Scientist: The target is a cupin domain-containing protein from Eubacteriales: MKADLVDNYLLSNIFQKLPDASEFECEEDLLTKGPLRISRILSRGQTSQVYEQEEDEWVMLLVGEAEIAFPDEHGHSIALRSGDFIFLQAGRRHQVTRTSDPCLWLCVFFAADSE

The starting binder is a nanobody, numbered sequentially along its chain: QVQLVESGGGLVQAGGSLRLSCAVSGRTRGINAVGWFRQAPGKEREFVATIRWGDDKALYADSVKGRFTISRDTAKNMVFLQMNSLKIEDTALYYCAVIKSSRRAFMPEEDKYDYWGQGTQVTVSS

What is the site like?

Colleague: Largely acidic. The target presents E25, E27, D29, E52, E54, E55 and E57 alongside a basic R37, a polar Q49 and hydrophobic side chains such as F24, Y51 and F109. All the structures and binding outcomes here are computed predictions, not measurements.

Scientist: The first round is R103W, in CDR3. Is it predicted to bind better?

Colleague: No, worse. Arginine forms salt bridges with the target's E27 and D29, despite lying near its R37. Tryptophan still rests against E27 and R37 but has no charge to pair. The binder's K112 picks up D29, apparently without making good the loss.

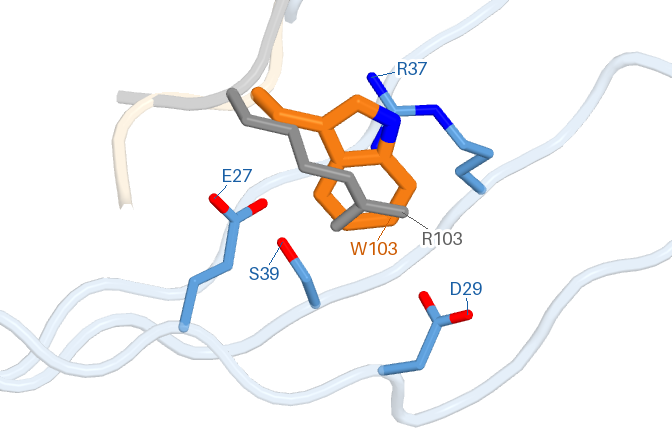
R103W beside target E27, D29 and R37, with the old side chain gray, the new one orange and target residues blue. Each close-up shows one of several predicted models, with close polar atoms joined by dashes; a bond that most other predictions lack is treated as absent in the text.

Scientist: What does G54S, in CDR2, do to binding?

Colleague: It is predicted to weaken it. Glycine's backbone hydrogen-bonds to the target's Q49, whereas serine only leans on that residue. The binder's N32 loses its backbone bond to Q49 too, so the local fit seems disturbed.

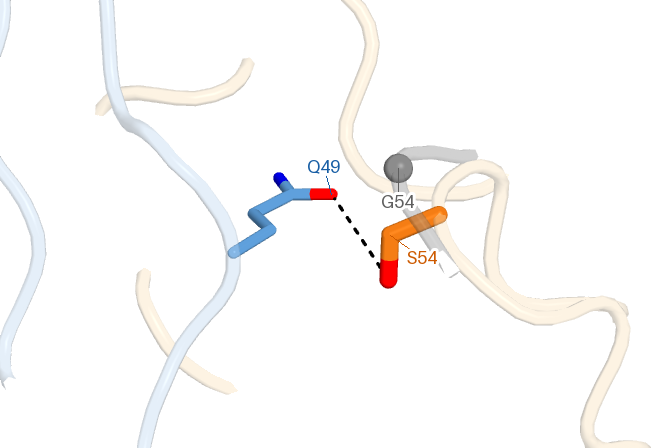
G54S with target Q49.

Scientist: Take G30S in CDR1, R52Y in CDR2 and F106L in CDR3 together. Gain, loss or neutral?

Colleague: A predicted gain, making this the incumbent, the design to beat. Serine adds a hydrogen bond to the target's E54, and leucine settles against its F24, which phenylalanine only grazed. Tyrosine gives up arginine's bond to the target's T47 backbone and makes little contact. No single mutation can be credited.

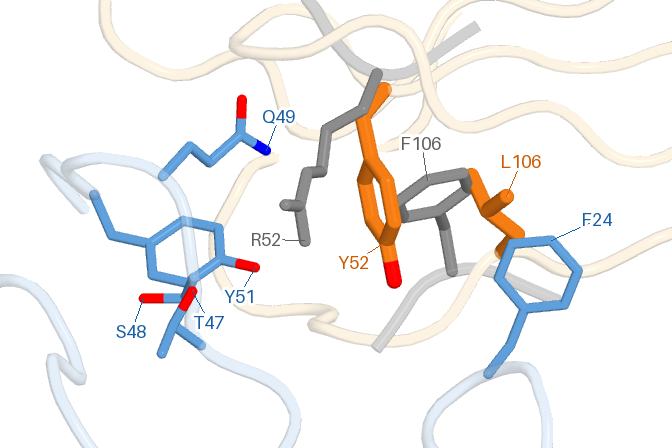
R52Y and F106L with target F24, T47, S48, Q49 and Y51.

Scientist: Is G54P expected to improve on that?

Colleague: No, it is predicted far worse, with no reliable docked arrangement. Proline lacks an amide hydrogen and restricts the backbone, either of which could spoil glycine's bond to the target's Q49.

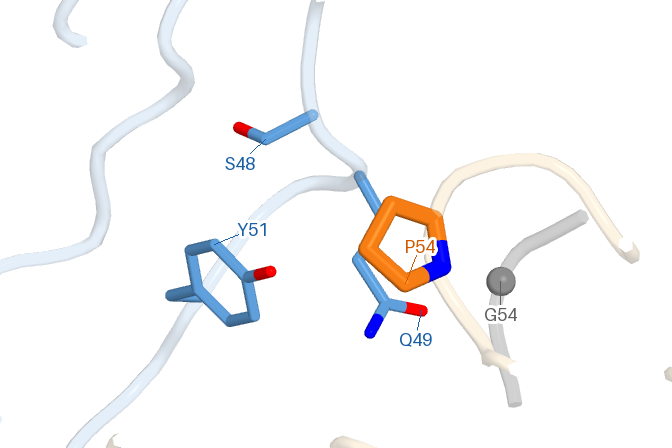
The G54P variant laid onto the earlier design's pose, with target S48, Q49 and Y51.

Scientist: What follows from combining R27L in CDR1, L59F in CDR2 and Y115E in CDR3?

Colleague: Weaker predicted binding. Leucine forfeits the binder's R27 salt bridge to target E54, while phenylalanine gains contact with target F24. Tyrosine only brushed E54, and its replacement finds no stable partner. Making the binder more negative plausibly hurts at an acidic site, though the three effects can't be separated.

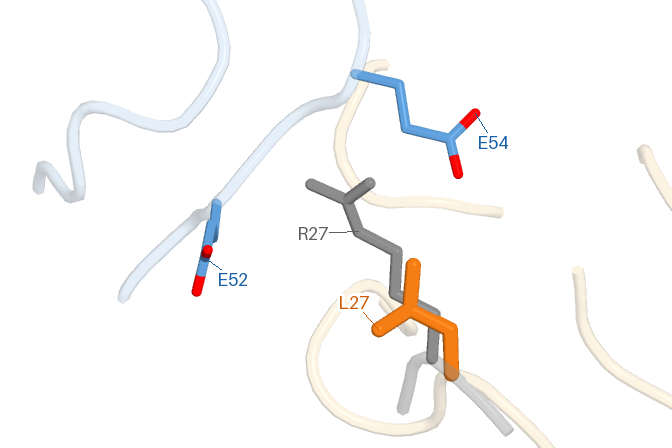
R27L with target E52 and E54.

Scientist: How would you label G54M?

Colleague: Neutral in the prediction, so the incumbent stays. Methionine keeps the backbone bond to the target's Q49 and adds side-chain contact there. Serine lost that bond and fared worse, which suggests the backbone interaction matters more than small size.

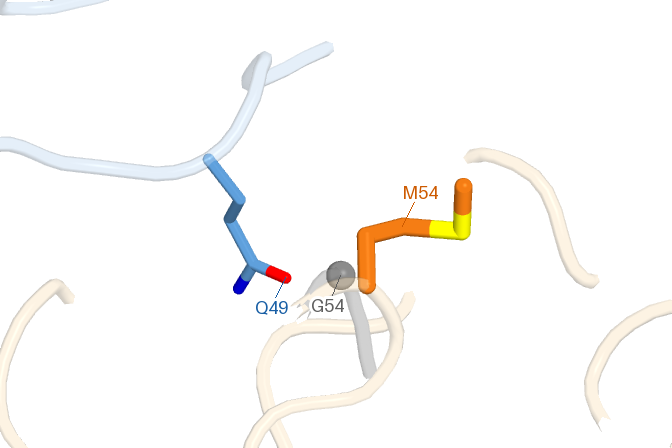
G54M with target Q49.

Scientist: Does S101R, in CDR3, make a better binder?

Colleague: No, it is predicted worse. Serine sits against the target's Y51 and hydrogen-bonds to its E52 backbone. Arginine loses both and lands near the target's R37, where like charges may repel. The binder's S102 also loses its bond to target E55.

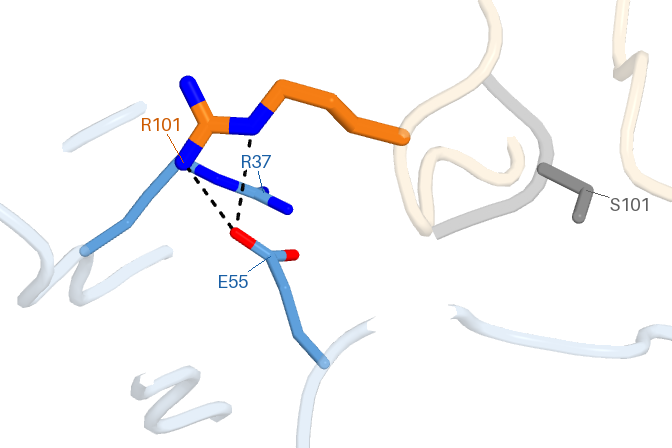
S101R with target R37 and E55, the old binder laid onto the new pose.

Scientist: And the effect of S30K, the CDR2 mutation A58I and R103W together?

Colleague: Predicted binding is much weaker, and no trustworthy pose emerges. The mutations remove a serine bonded to target E54, enlarge an alanine that skims target F24, and take away the arginine bridging target E27 and D29. R103W was unfavorable alone in the starting design, but each one's share here is unknown.

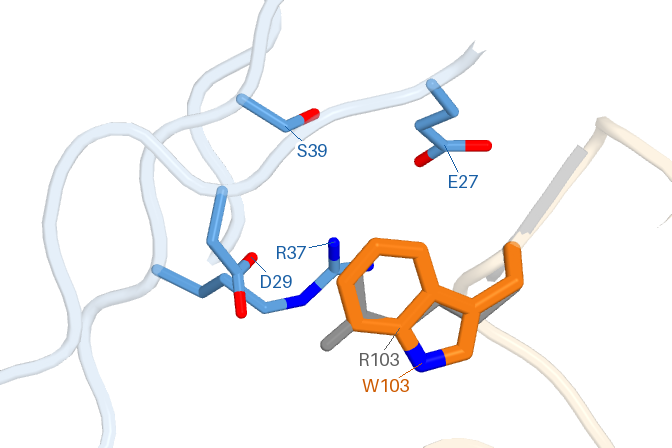
R103W with target E27, D29, R37 and S39.

Scientist: Where does N32S, in CDR1, fall: gain, loss or neutral?

Colleague: A predicted gain, and it becomes the incumbent. Serine retains the backbone bond to the target's Q49 but drops asparagine's side-chain bonds to Q49 and Y51. Meanwhile, the binder's R103 gains a backbone bond to Y51, and its M107 meets target E27. Perhaps the smaller residue lets CDR3 seat differently.

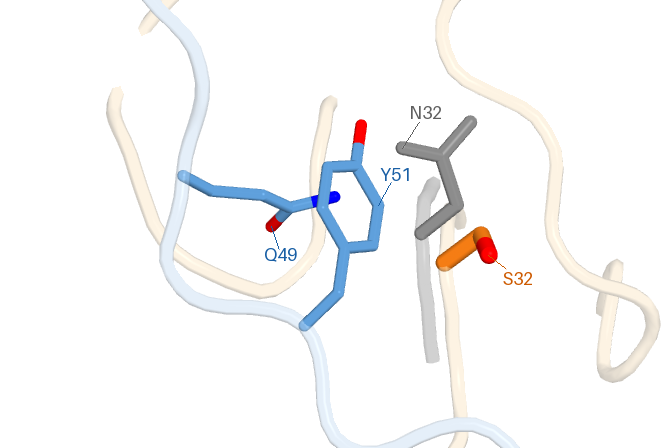
N32S with target Q49 and Y51.

Scientist: Would M107R, in CDR3, be predicted to do better still?

Colleague: No, worse. Methionine lies against the target's E27; arginine bonds to that residue's backbone and forms a salt bridge with target D4. However, the binder's K57 loses its bond to target T47, and its L59 leaves target F24. The new charge pair may come at the expense of CDR2's fit.

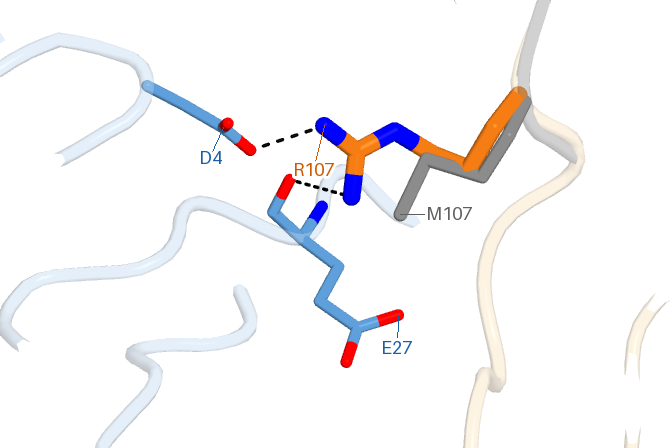
M107R with target D4 and E27.

Scientist: What does S101R do now that the binder carries S32?

Colleague: Predicted binding strengthens, and the mutation is kept. In this background serine has little to lose, only faint contact with the target's R37 and E55. Arginine is still near R37 but now lies against E55, and the binder's R104 gains contact with target E25. Only N32S separates the two backgrounds, so it appears to change what this position can accept.

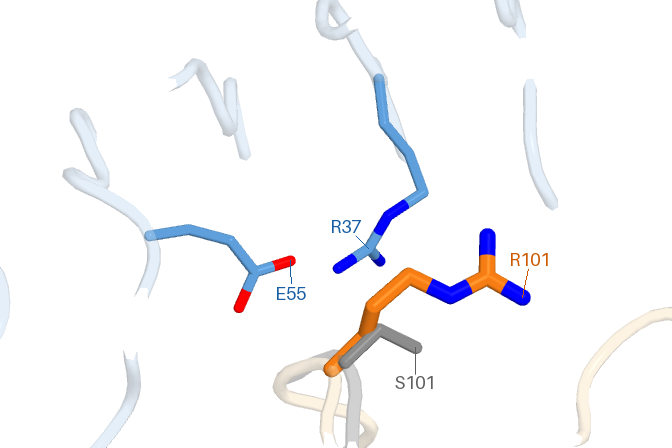
S101R with target R37 and E55.

Scientist: How does L106T rate?

Colleague: As a large predicted loss, without a credible pose. Leucine rests on the target's F24. Threonine is shorter and more polar, and probably cannot cover that aromatic ring as well.

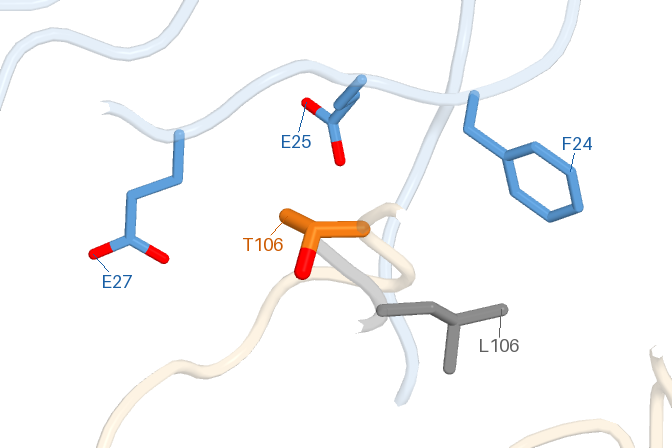
L106T with target F24, E25 and E27.

Scientist: Is L106R any better than the incumbent?

Colleague: No, it is predicted far worse, again with no dependable pose. Arginine has length, but it puts a charge where leucine meets the target's F24. Together with threonine, this points to a need for hydrophobic contact, even with acidic residues nearby.

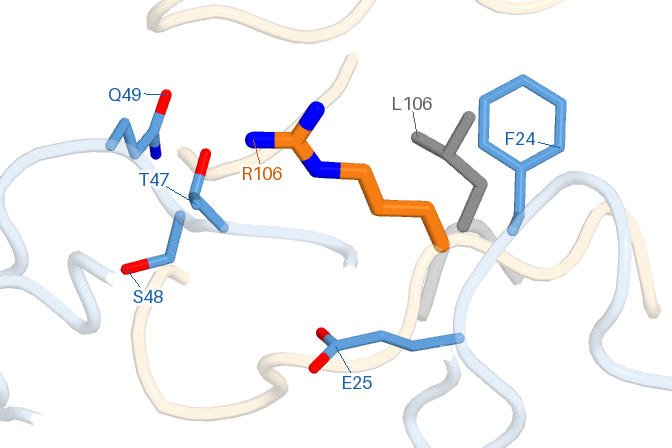
L106R with target F24, E25, T47, S48 and Q49.

Scientist: What is the consequence of S102R, in CDR3?

Colleague: Stronger predicted binding, giving a new incumbent. Arginine keeps serine's backbone bonds to the target's R37 and E55 and its contact with Q53 and F109, though the hydrogen bond to Q53 goes. It adds salt bridges to target E27 and E57 and packs against Y51. The long side chain seems well matched to a spot with both aromatic walls and carboxylates.

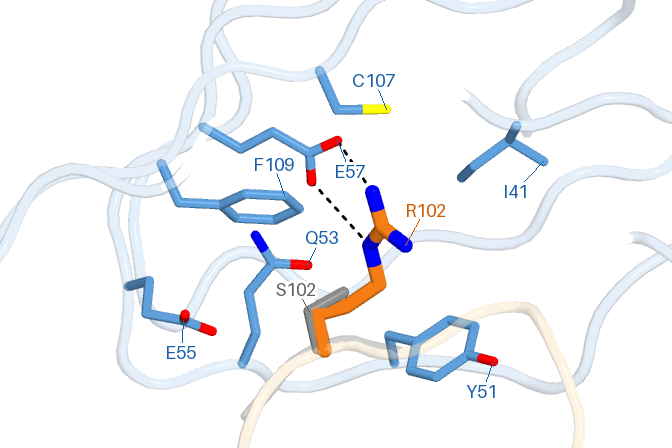
S102R with target Y51, Q53, E55, E57 and F109.

Scientist: Gain, loss or neutral for K100R, also in CDR3?

Colleague: Predicted neutral, and it isn't carried forward. Lysine and arginine both form a salt bridge with the target's E54, so either positive side chain seems to serve.

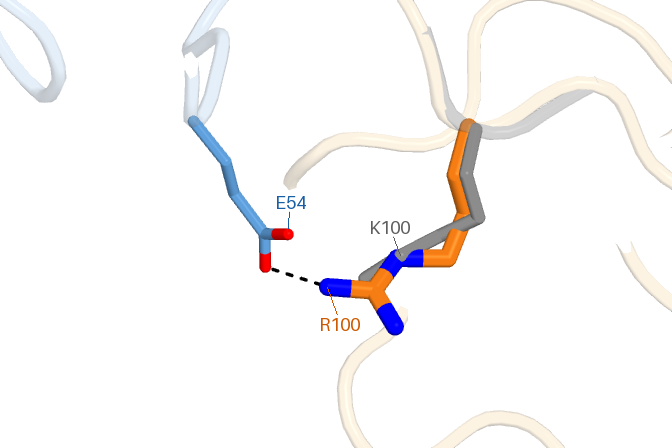
K100R with target E54.

Scientist: Is S30N predicted to be the better binder?

Colleague: No, far worse. Serine touches the target's Q53 and hydrogen-bonds to E54. Asparagine switches to target E52, bonding to its backbone, and the binder's K57 loses its bond to target T47. A shifted fit may be responsible, but these contacts don't fully explain so large a drop.

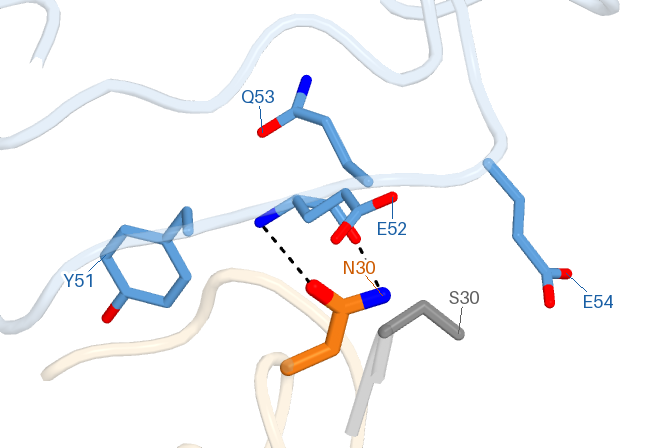
S30N with target Y51, E52, Q53 and E54.

Scientist: Which design comes out best overall?

Colleague: The one carrying G30S, N32S, R52Y, S101R, S102R and F106L, predicted to bind far better than the start, with a confidently modelled interface: QVQLVESGGGLVQAGGSLRLSCAVSGRTRSISAVGWFRQAPGKEREFVATIYWGDDKALYADSVKGRFTISRDTAKNMVFLQMNSLKIEDTALYYCAVIKRRRRALMPEEDKYDYWGQGTQVTVSS

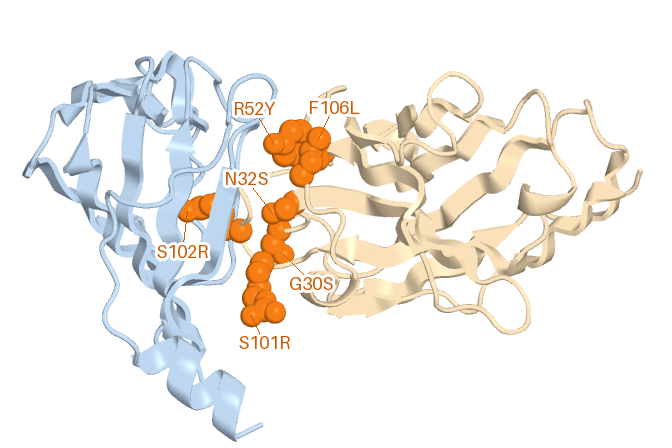
The final complex, with the target pale blue, the binder pale orange and side chains that differ from the start as orange spheres.

Scientist: So what does this target want from a binder?

Colleague: The predictions favor a positively charged CDR3 with specific partners. The binder's K100 pairs with target E54, R102 with E27 and E57, R103 with E27 and D29, and R104 with E25. Lysine or arginine will do at 100, while arginine at 101 helps only once serine is at 32. Beside those charges, they favor leucine at binder position 106 against target F24, serine at 30 to bond with target E54, and backbone bonds from positions 32 and 54 to target Q49.

They disfavor threonine or arginine at binder position 106, tryptophan at 103, asparagine at 30, and serine or proline at 54. Nor is extra positive charge enough in itself: arginine at 107 finds an acidic partner yet is predicted to bind less well, so a new salt bridge seems worthwhile only if the surrounding fit survives.